# Reading side-chain substitutions in a minibinder for a DUF1273 family protein

The target is a DUF1273 family protein from Eubacteriales.

Target sequence: MNYTENEMRRYRCCFTGHRPEKLGVTEEKVKMLLSSAVDDAIEGGISTFITGMARGFDLWAAEMVLQKKERYKQIHLICATPFPGFERSWQEKWRLLYSKIAREADLRVAISDRYYRGCFQKRNEWMVRHSMLVIAAYNGQPGGTRNTMDFAERCGVEVRNILGESNG

Starting binder sequence: MKLREKIGAAFFPYLAITYYDKSSKKYKKYSKELKKLLKEILKELKKKGDKKKYKFFKKIKKEV

Every structure and outcome here is a computed prediction, and none has been measured in a laboratory.

## Candidate 1: L15V and Y19H

In a word, the prediction for L15V with Y19H is worse, and by a wide margin. The comparison is always with the reference, meaning the best design so far, which for now remains the starting binder.

Both positions lie in the binder's first helix. L15 only grazes target M8, R12 and I78, while Y19 rests against L107 and V109 on a target strand. Both replacements are smaller and may cover less of this largely nonpolar surface. The candidate cannot be placed reliably on the target, however, and neither substitution can be blamed alone.

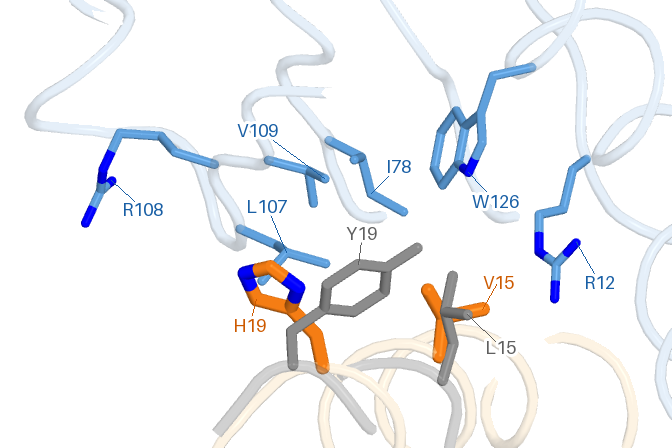
L15V and Y19H with target R12, I78, L107, V109 and W126, showing old side chains in gray, new ones in orange and target residues in blue. In every panel, a dashed line is a polar contact in that particular model; a bond that most other predictions lack is treated as absent in the text.

## Candidate 2: F11M

After F11M, the predicted affinity for the target is much lower, so the reference stands. In the binder's first helix, F11 lies against E7, M8 and Y11 of a target helix. Methionine keeps the latter two and loses E7, while binder F56 picks up target M8. A flexible chain may fill this site less well than a broad, rigid ring.

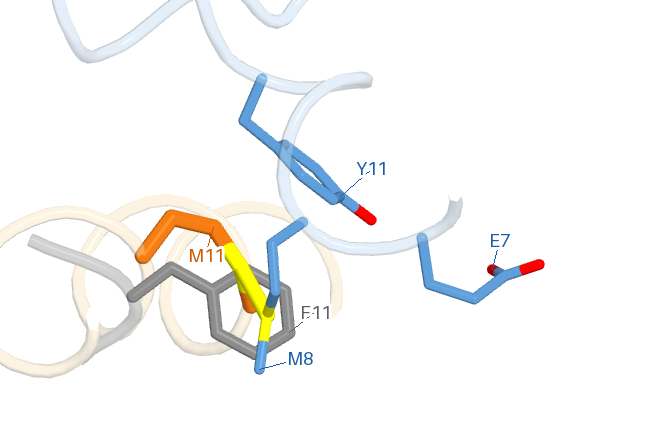
F11M beside target E7, M8 and Y11.

## Candidate 3: I7L and Y14F

With I7L and Y14F, both in the first helix, modelled binding deteriorates versus the reference, and the pair is dropped. Leucine meets target Y11, as isoleucine does. Removing the hydroxyl from binder Y14 keeps target M8 but trades target T4 for M1, and binder F11 separates from target E7. Both substitutions are chemically mild, and either could be responsible.

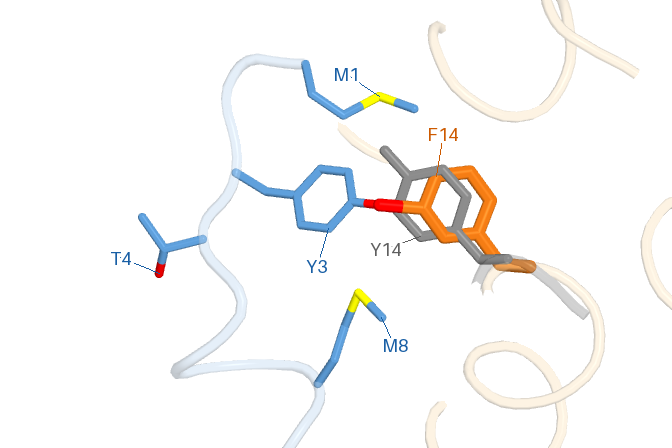
Y14F with target M1, Y3, T4 and M8.

## Candidate 4: F12I

F12I is predicted to be unfavorable for binding and is not kept. From the first helix, binder F12 spans target H76, I78, D106 and L107. The shorter, branched isoleucine misses L107, and the binder shifts position.

Binder E5 and L15 gain contacts, but binder M1, I7 and F11 each give one up. The ring's reach probably helps hold the whole helix in place.

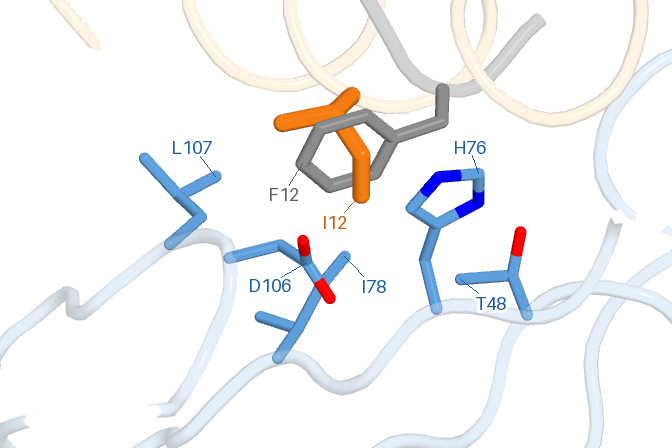
F12I among target H76, I78, D106 and L107.

## Candidate 5: E5S

Compared with the reference, the binder carrying E5S shows a loss of predicted affinity, so E5 stays. Neither glutamate nor serine makes a lasting target contact here, which leaves the result unexplained by the interface. Serine's weaker preference for helices is one possible cause, since the position lies in the first helix.

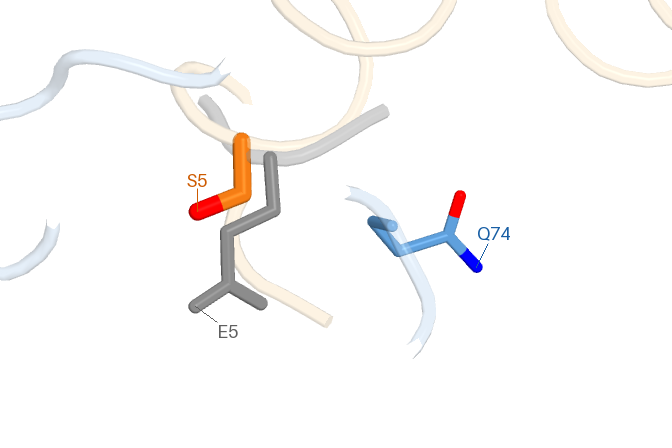
E5S near target Q74.

## Candidate 6: I7M

I7M is expected to give a poorer binder than the reference and is set aside. Binder I7, in the first helix, sits against the ring of target Y11, which methionine merely brushes. Binder F11 also loses target E7. Binder K26 is no longer near the like charge of target R108, but any relief appears insufficient. A compact side chain may support the target's ring better than a flexible one.

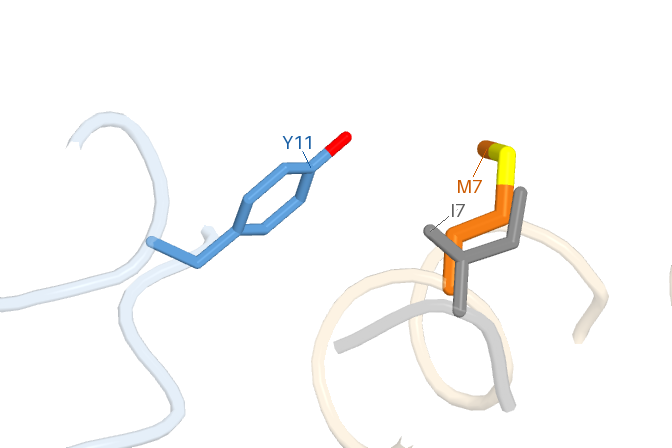
I7M next to target Y11.

## Candidate 7: F56Y

The one-word forecast for F56Y is neutral, and the reference is unchanged. From the binder's third helix, F56 touches target Y3, T4 and E7, whereas tyrosine retains only Y3. The other two contacts may contribute little, or something less visible may offset their loss.

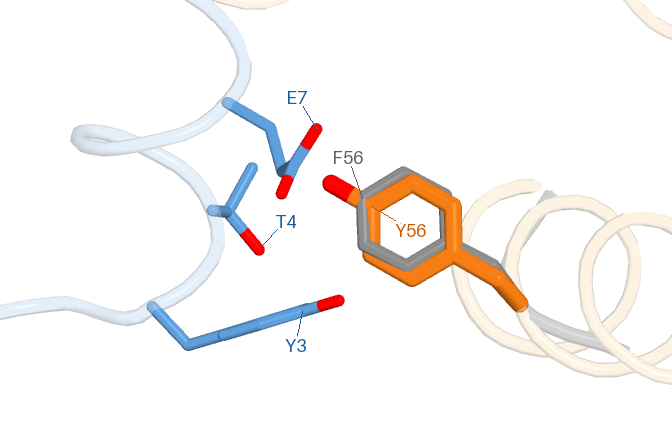
F56Y alongside target Y3, T4 and E7.

## Candidate 8: F12M and Y20A

After F12M and Y20A, computed affinity falls sharply, and both are discarded. In the reference, binder F12 covers target H76, I78, D106 and L107, and binder Y20, in the loop after the first helix, also leans on L107. The candidate has no dependable bound structure. Removing two rings from one patch plausibly weakens its packing, although their separate effects are unknown.

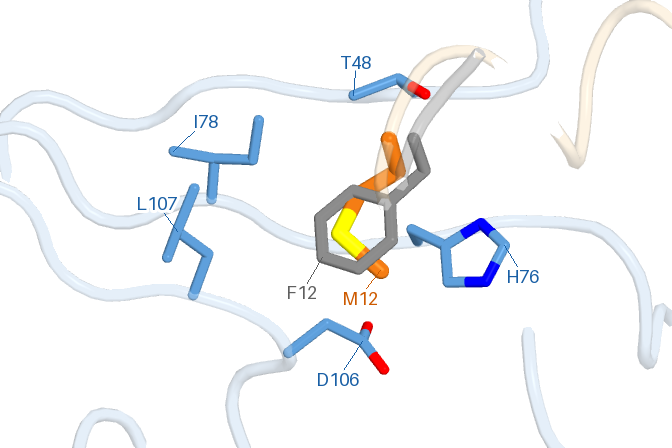
F12M with target H76, I78, D106 and L107.

## Candidate 9: F12V and L15R

With F12V and L15R, predicted binding deteriorates greatly versus the reference, which is retained. The candidate's placement is too uncertain to read new contacts. Valine offers target H76, I78 and L107 much less surface than phenylalanine, and arginine would bring a positive charge toward target R12. Either or both could account for the drop.

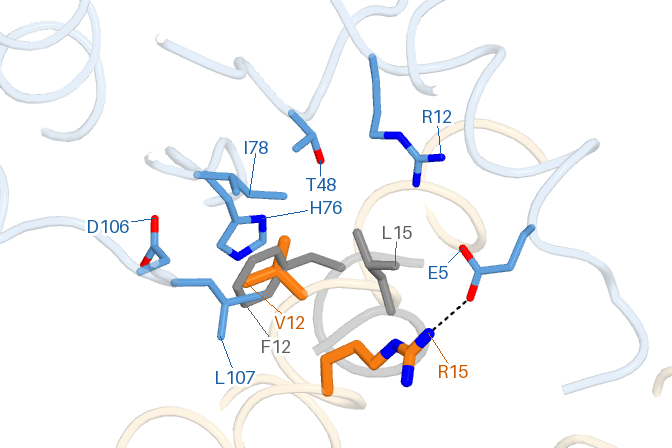
F12V and L15R with target R12, H76, I78, D106 and L107.

## Candidate 10: L15F

L15F is strongly favorable for predicted binding, and this candidate becomes the reference. Where leucine only skims target M8, R12 and I78, phenylalanine settles against all three and also reaches target L107, W126 and H130.

The likely explanation is that leucine leaves a pocket underfilled. The larger, flat ring can bury nonpolar surface and meet aromatic neighbors, bridging the target's helices and strands. A residue in loose contact with several partners is therefore a useful place to test something bigger.

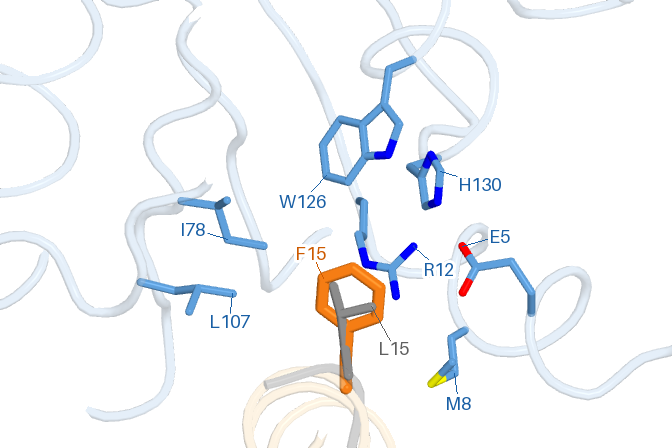
L15F among target M8, R12, I78, L107, W126 and H130.

## Candidate 11: R4K and F15D

Against the new reference, the binder carrying R4K and F15D shows a large loss of modelled affinity and is rejected. Binder R4, in the first helix, both hydrogen-bonds to target Y11 and lies against it, while lysine hardly reaches it. Aspartate forms a salt bridge with target R12 but otherwise keeps only target M8. New hydrogen bonds from binder Y20, K26 and Y30 do not make up the difference.

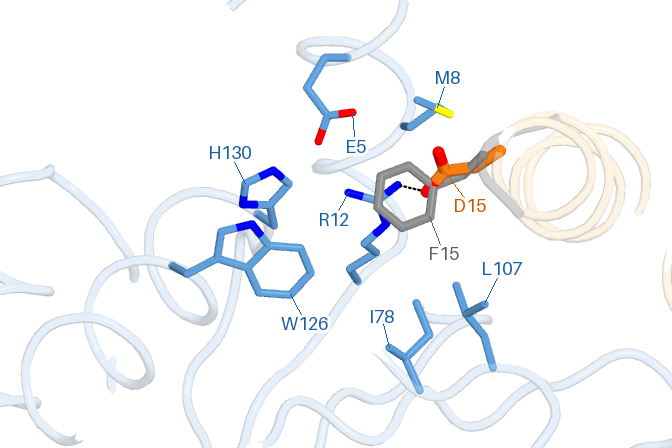
F15D with target M8, R12, I78, L107, W126 and H130.

## Candidate 12: F12I and F15D

F12I with F15D is predicted to make a far poorer binder than the reference, so both phenylalanines stay. No trustworthy bound arrangement emerges. In the reference, the two rings share target I78 and L107, so replacing both probably dismantles a continuous hydrophobic patch.

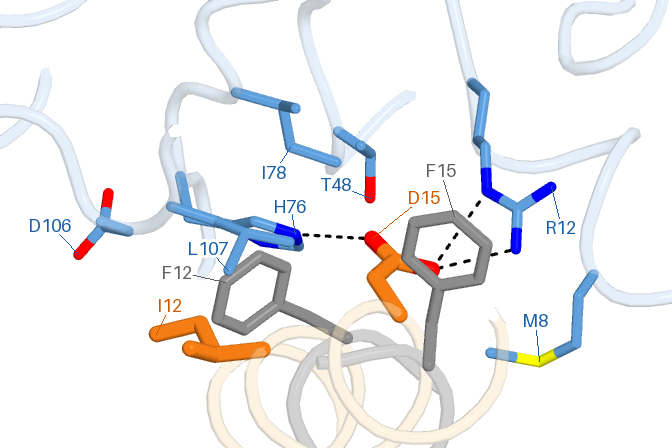
F12I and F15D with target M8, R12, H76, I78 and L107.

## Candidate 13: F15D

Summed up in a word, the prediction for F15D alone is worse, and the reference holds. Aspartate again pairs with target R12 and touches M8, while abandoning target I78, L107, W126 and H130. Binder Y20 and Y30 gain hydrogen bonds to target D106. These polar gains seem unable to replace a buried ring, perhaps because stripping water from a charge is costly.

The decline is milder than in candidates 11 and 12, suggesting that R4K and F12I each add harm when D15 is present.

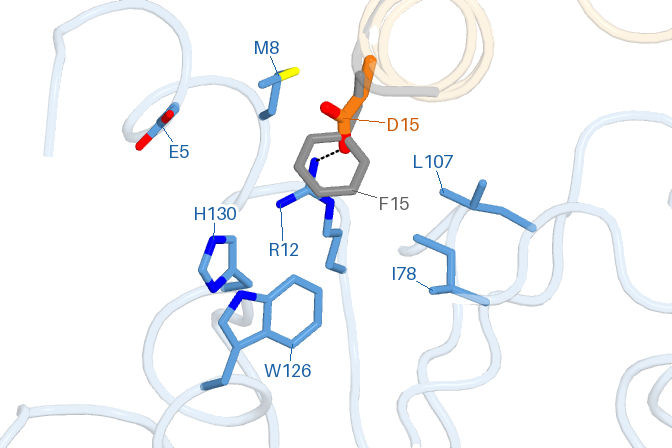
F15D beside target M8, R12, I78, L107, W126 and H130.

## Candidate 14: S24G

After S24G, the expected affinity is about the same, and the substitution is not adopted. The position lies in a binder loop, where neither residue consistently touches the target. Any flexibility that glycine adds appears to matter little.

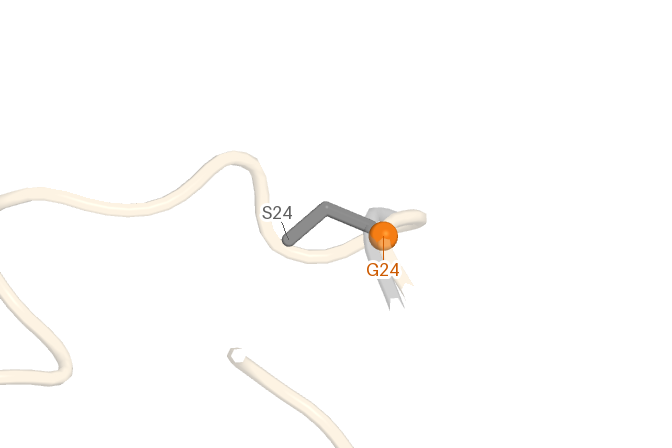
S24G, with no target residue close enough to draw.

## Candidate 15: F11L and K59E

With F11L and K59E, computed binding holds roughly steady, so the reference stays. Leucine keeps target M8 and Y11 but loses E7, and binder R4 gains contact with target G45. Position 59, in the binder's third helix, has no stable target partner before or after.

F11M loses the same contact and fares much worse, so target E7 alone cannot explain that result. Leucine's shape, the presence of binder F15 or the accompanying K59E could make the difference.

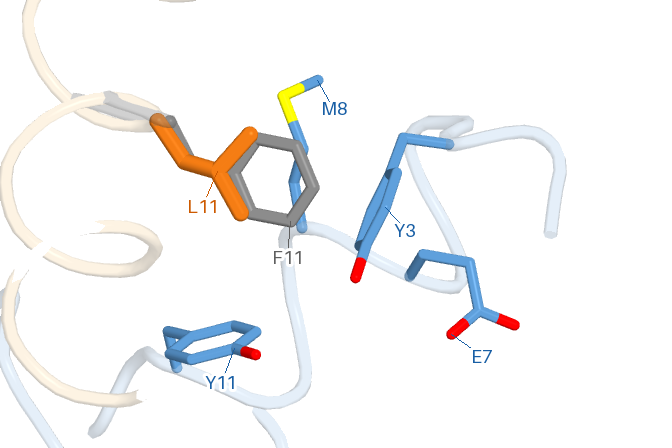
F11L with target Y3, E7, M8 and Y11.

## Candidate 16: K59D

K59D is essentially neutral for predicted binding and is not carried forward. Neither lysine nor aspartate engages the target steadily, which probably explains why reversing the charge here has so little effect.

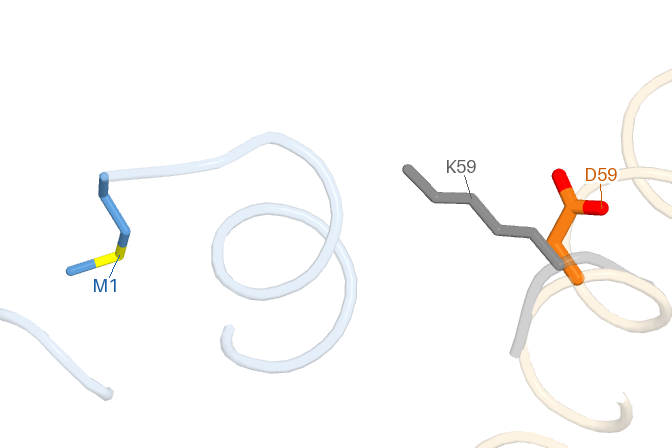
K59D with target M1.

## Candidate 17: P13Y and S31R

P13Y with S31R is expected to give a better binder than the reference, and both substitutions are kept. Binder P13, in the first helix, has no persistent target contact, whereas tyrosine rests against target H76 and hydrogen-bonds to it. Position 31, in the second helix, makes no regular target contact as either serine or arginine.

Binder R4 also gains packing against target G45 and a hydrogen bond to its backbone, and binder E5 meets target Q74. Replacing proline may let the helix sit more comfortably. The contacts point toward P13Y, but neither substitution is tested alone, so the gain belongs to the pair.

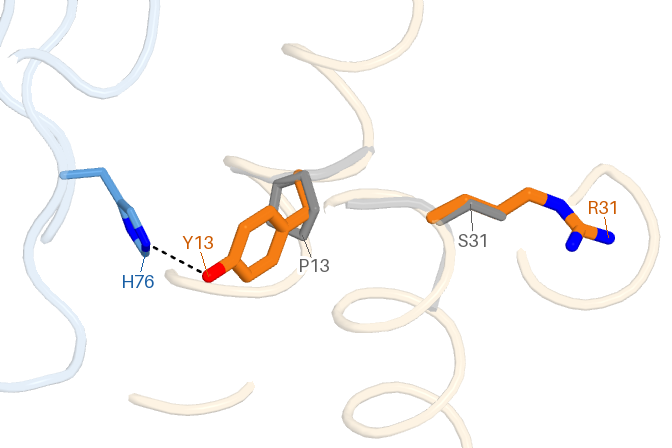
P13Y and S31R with target H76.

## The resulting design

The best design overall is candidate 17, which carries P13Y, L15F and S31R. Its interface is modelled with confidence, and its predicted binding is far better than that of the starting binder.

Final binder sequence: MKLREKIGAAFFYYFAITYYDKSSKKYKKYRKELKKLLKEILKELKKKGDKKKYKFFKKIKKEV

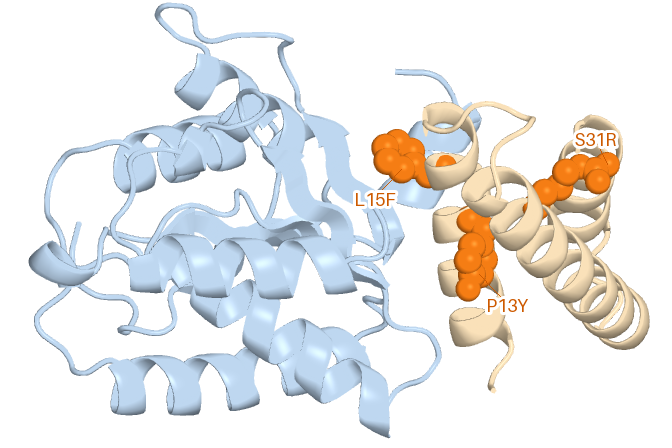
The whole final complex, with the target in pale blue, the binder in pale orange and the side chains changed by P13Y, L15F and S31R as orange spheres.

## What this target wants from a binder

The predictions favor a first helix rich in aromatic side chains. The clearest preference is for phenylalanine at binder position 15, filling the site lined by target M8, R12, I78, L107, W126 and H130. Beside it, binder F12 covers the target's strands around H76, I78 and L107. Facing the target helix that carries M8 and Y11, the binder does well with I7 and F11, although leucine at 11 is tolerated alongside F15 and E59.

Around this core, the predictions support keeping binder R4 for its hydrogen bonds, now to the backbone of target R10 and G45, along with binder E5 and the pair Y13 and R31. Binder Y14, Y19, Y20 and Y30 also contact the target, though their individual worth is untested. Binder positions 24, 56 and 59 accept the substitutions tried without clear gain.

The predictions argue against methionine at binder positions 7 and 11, serine at 5, smaller side chains at 12, and a charge at 15, even one that forms a salt bridge.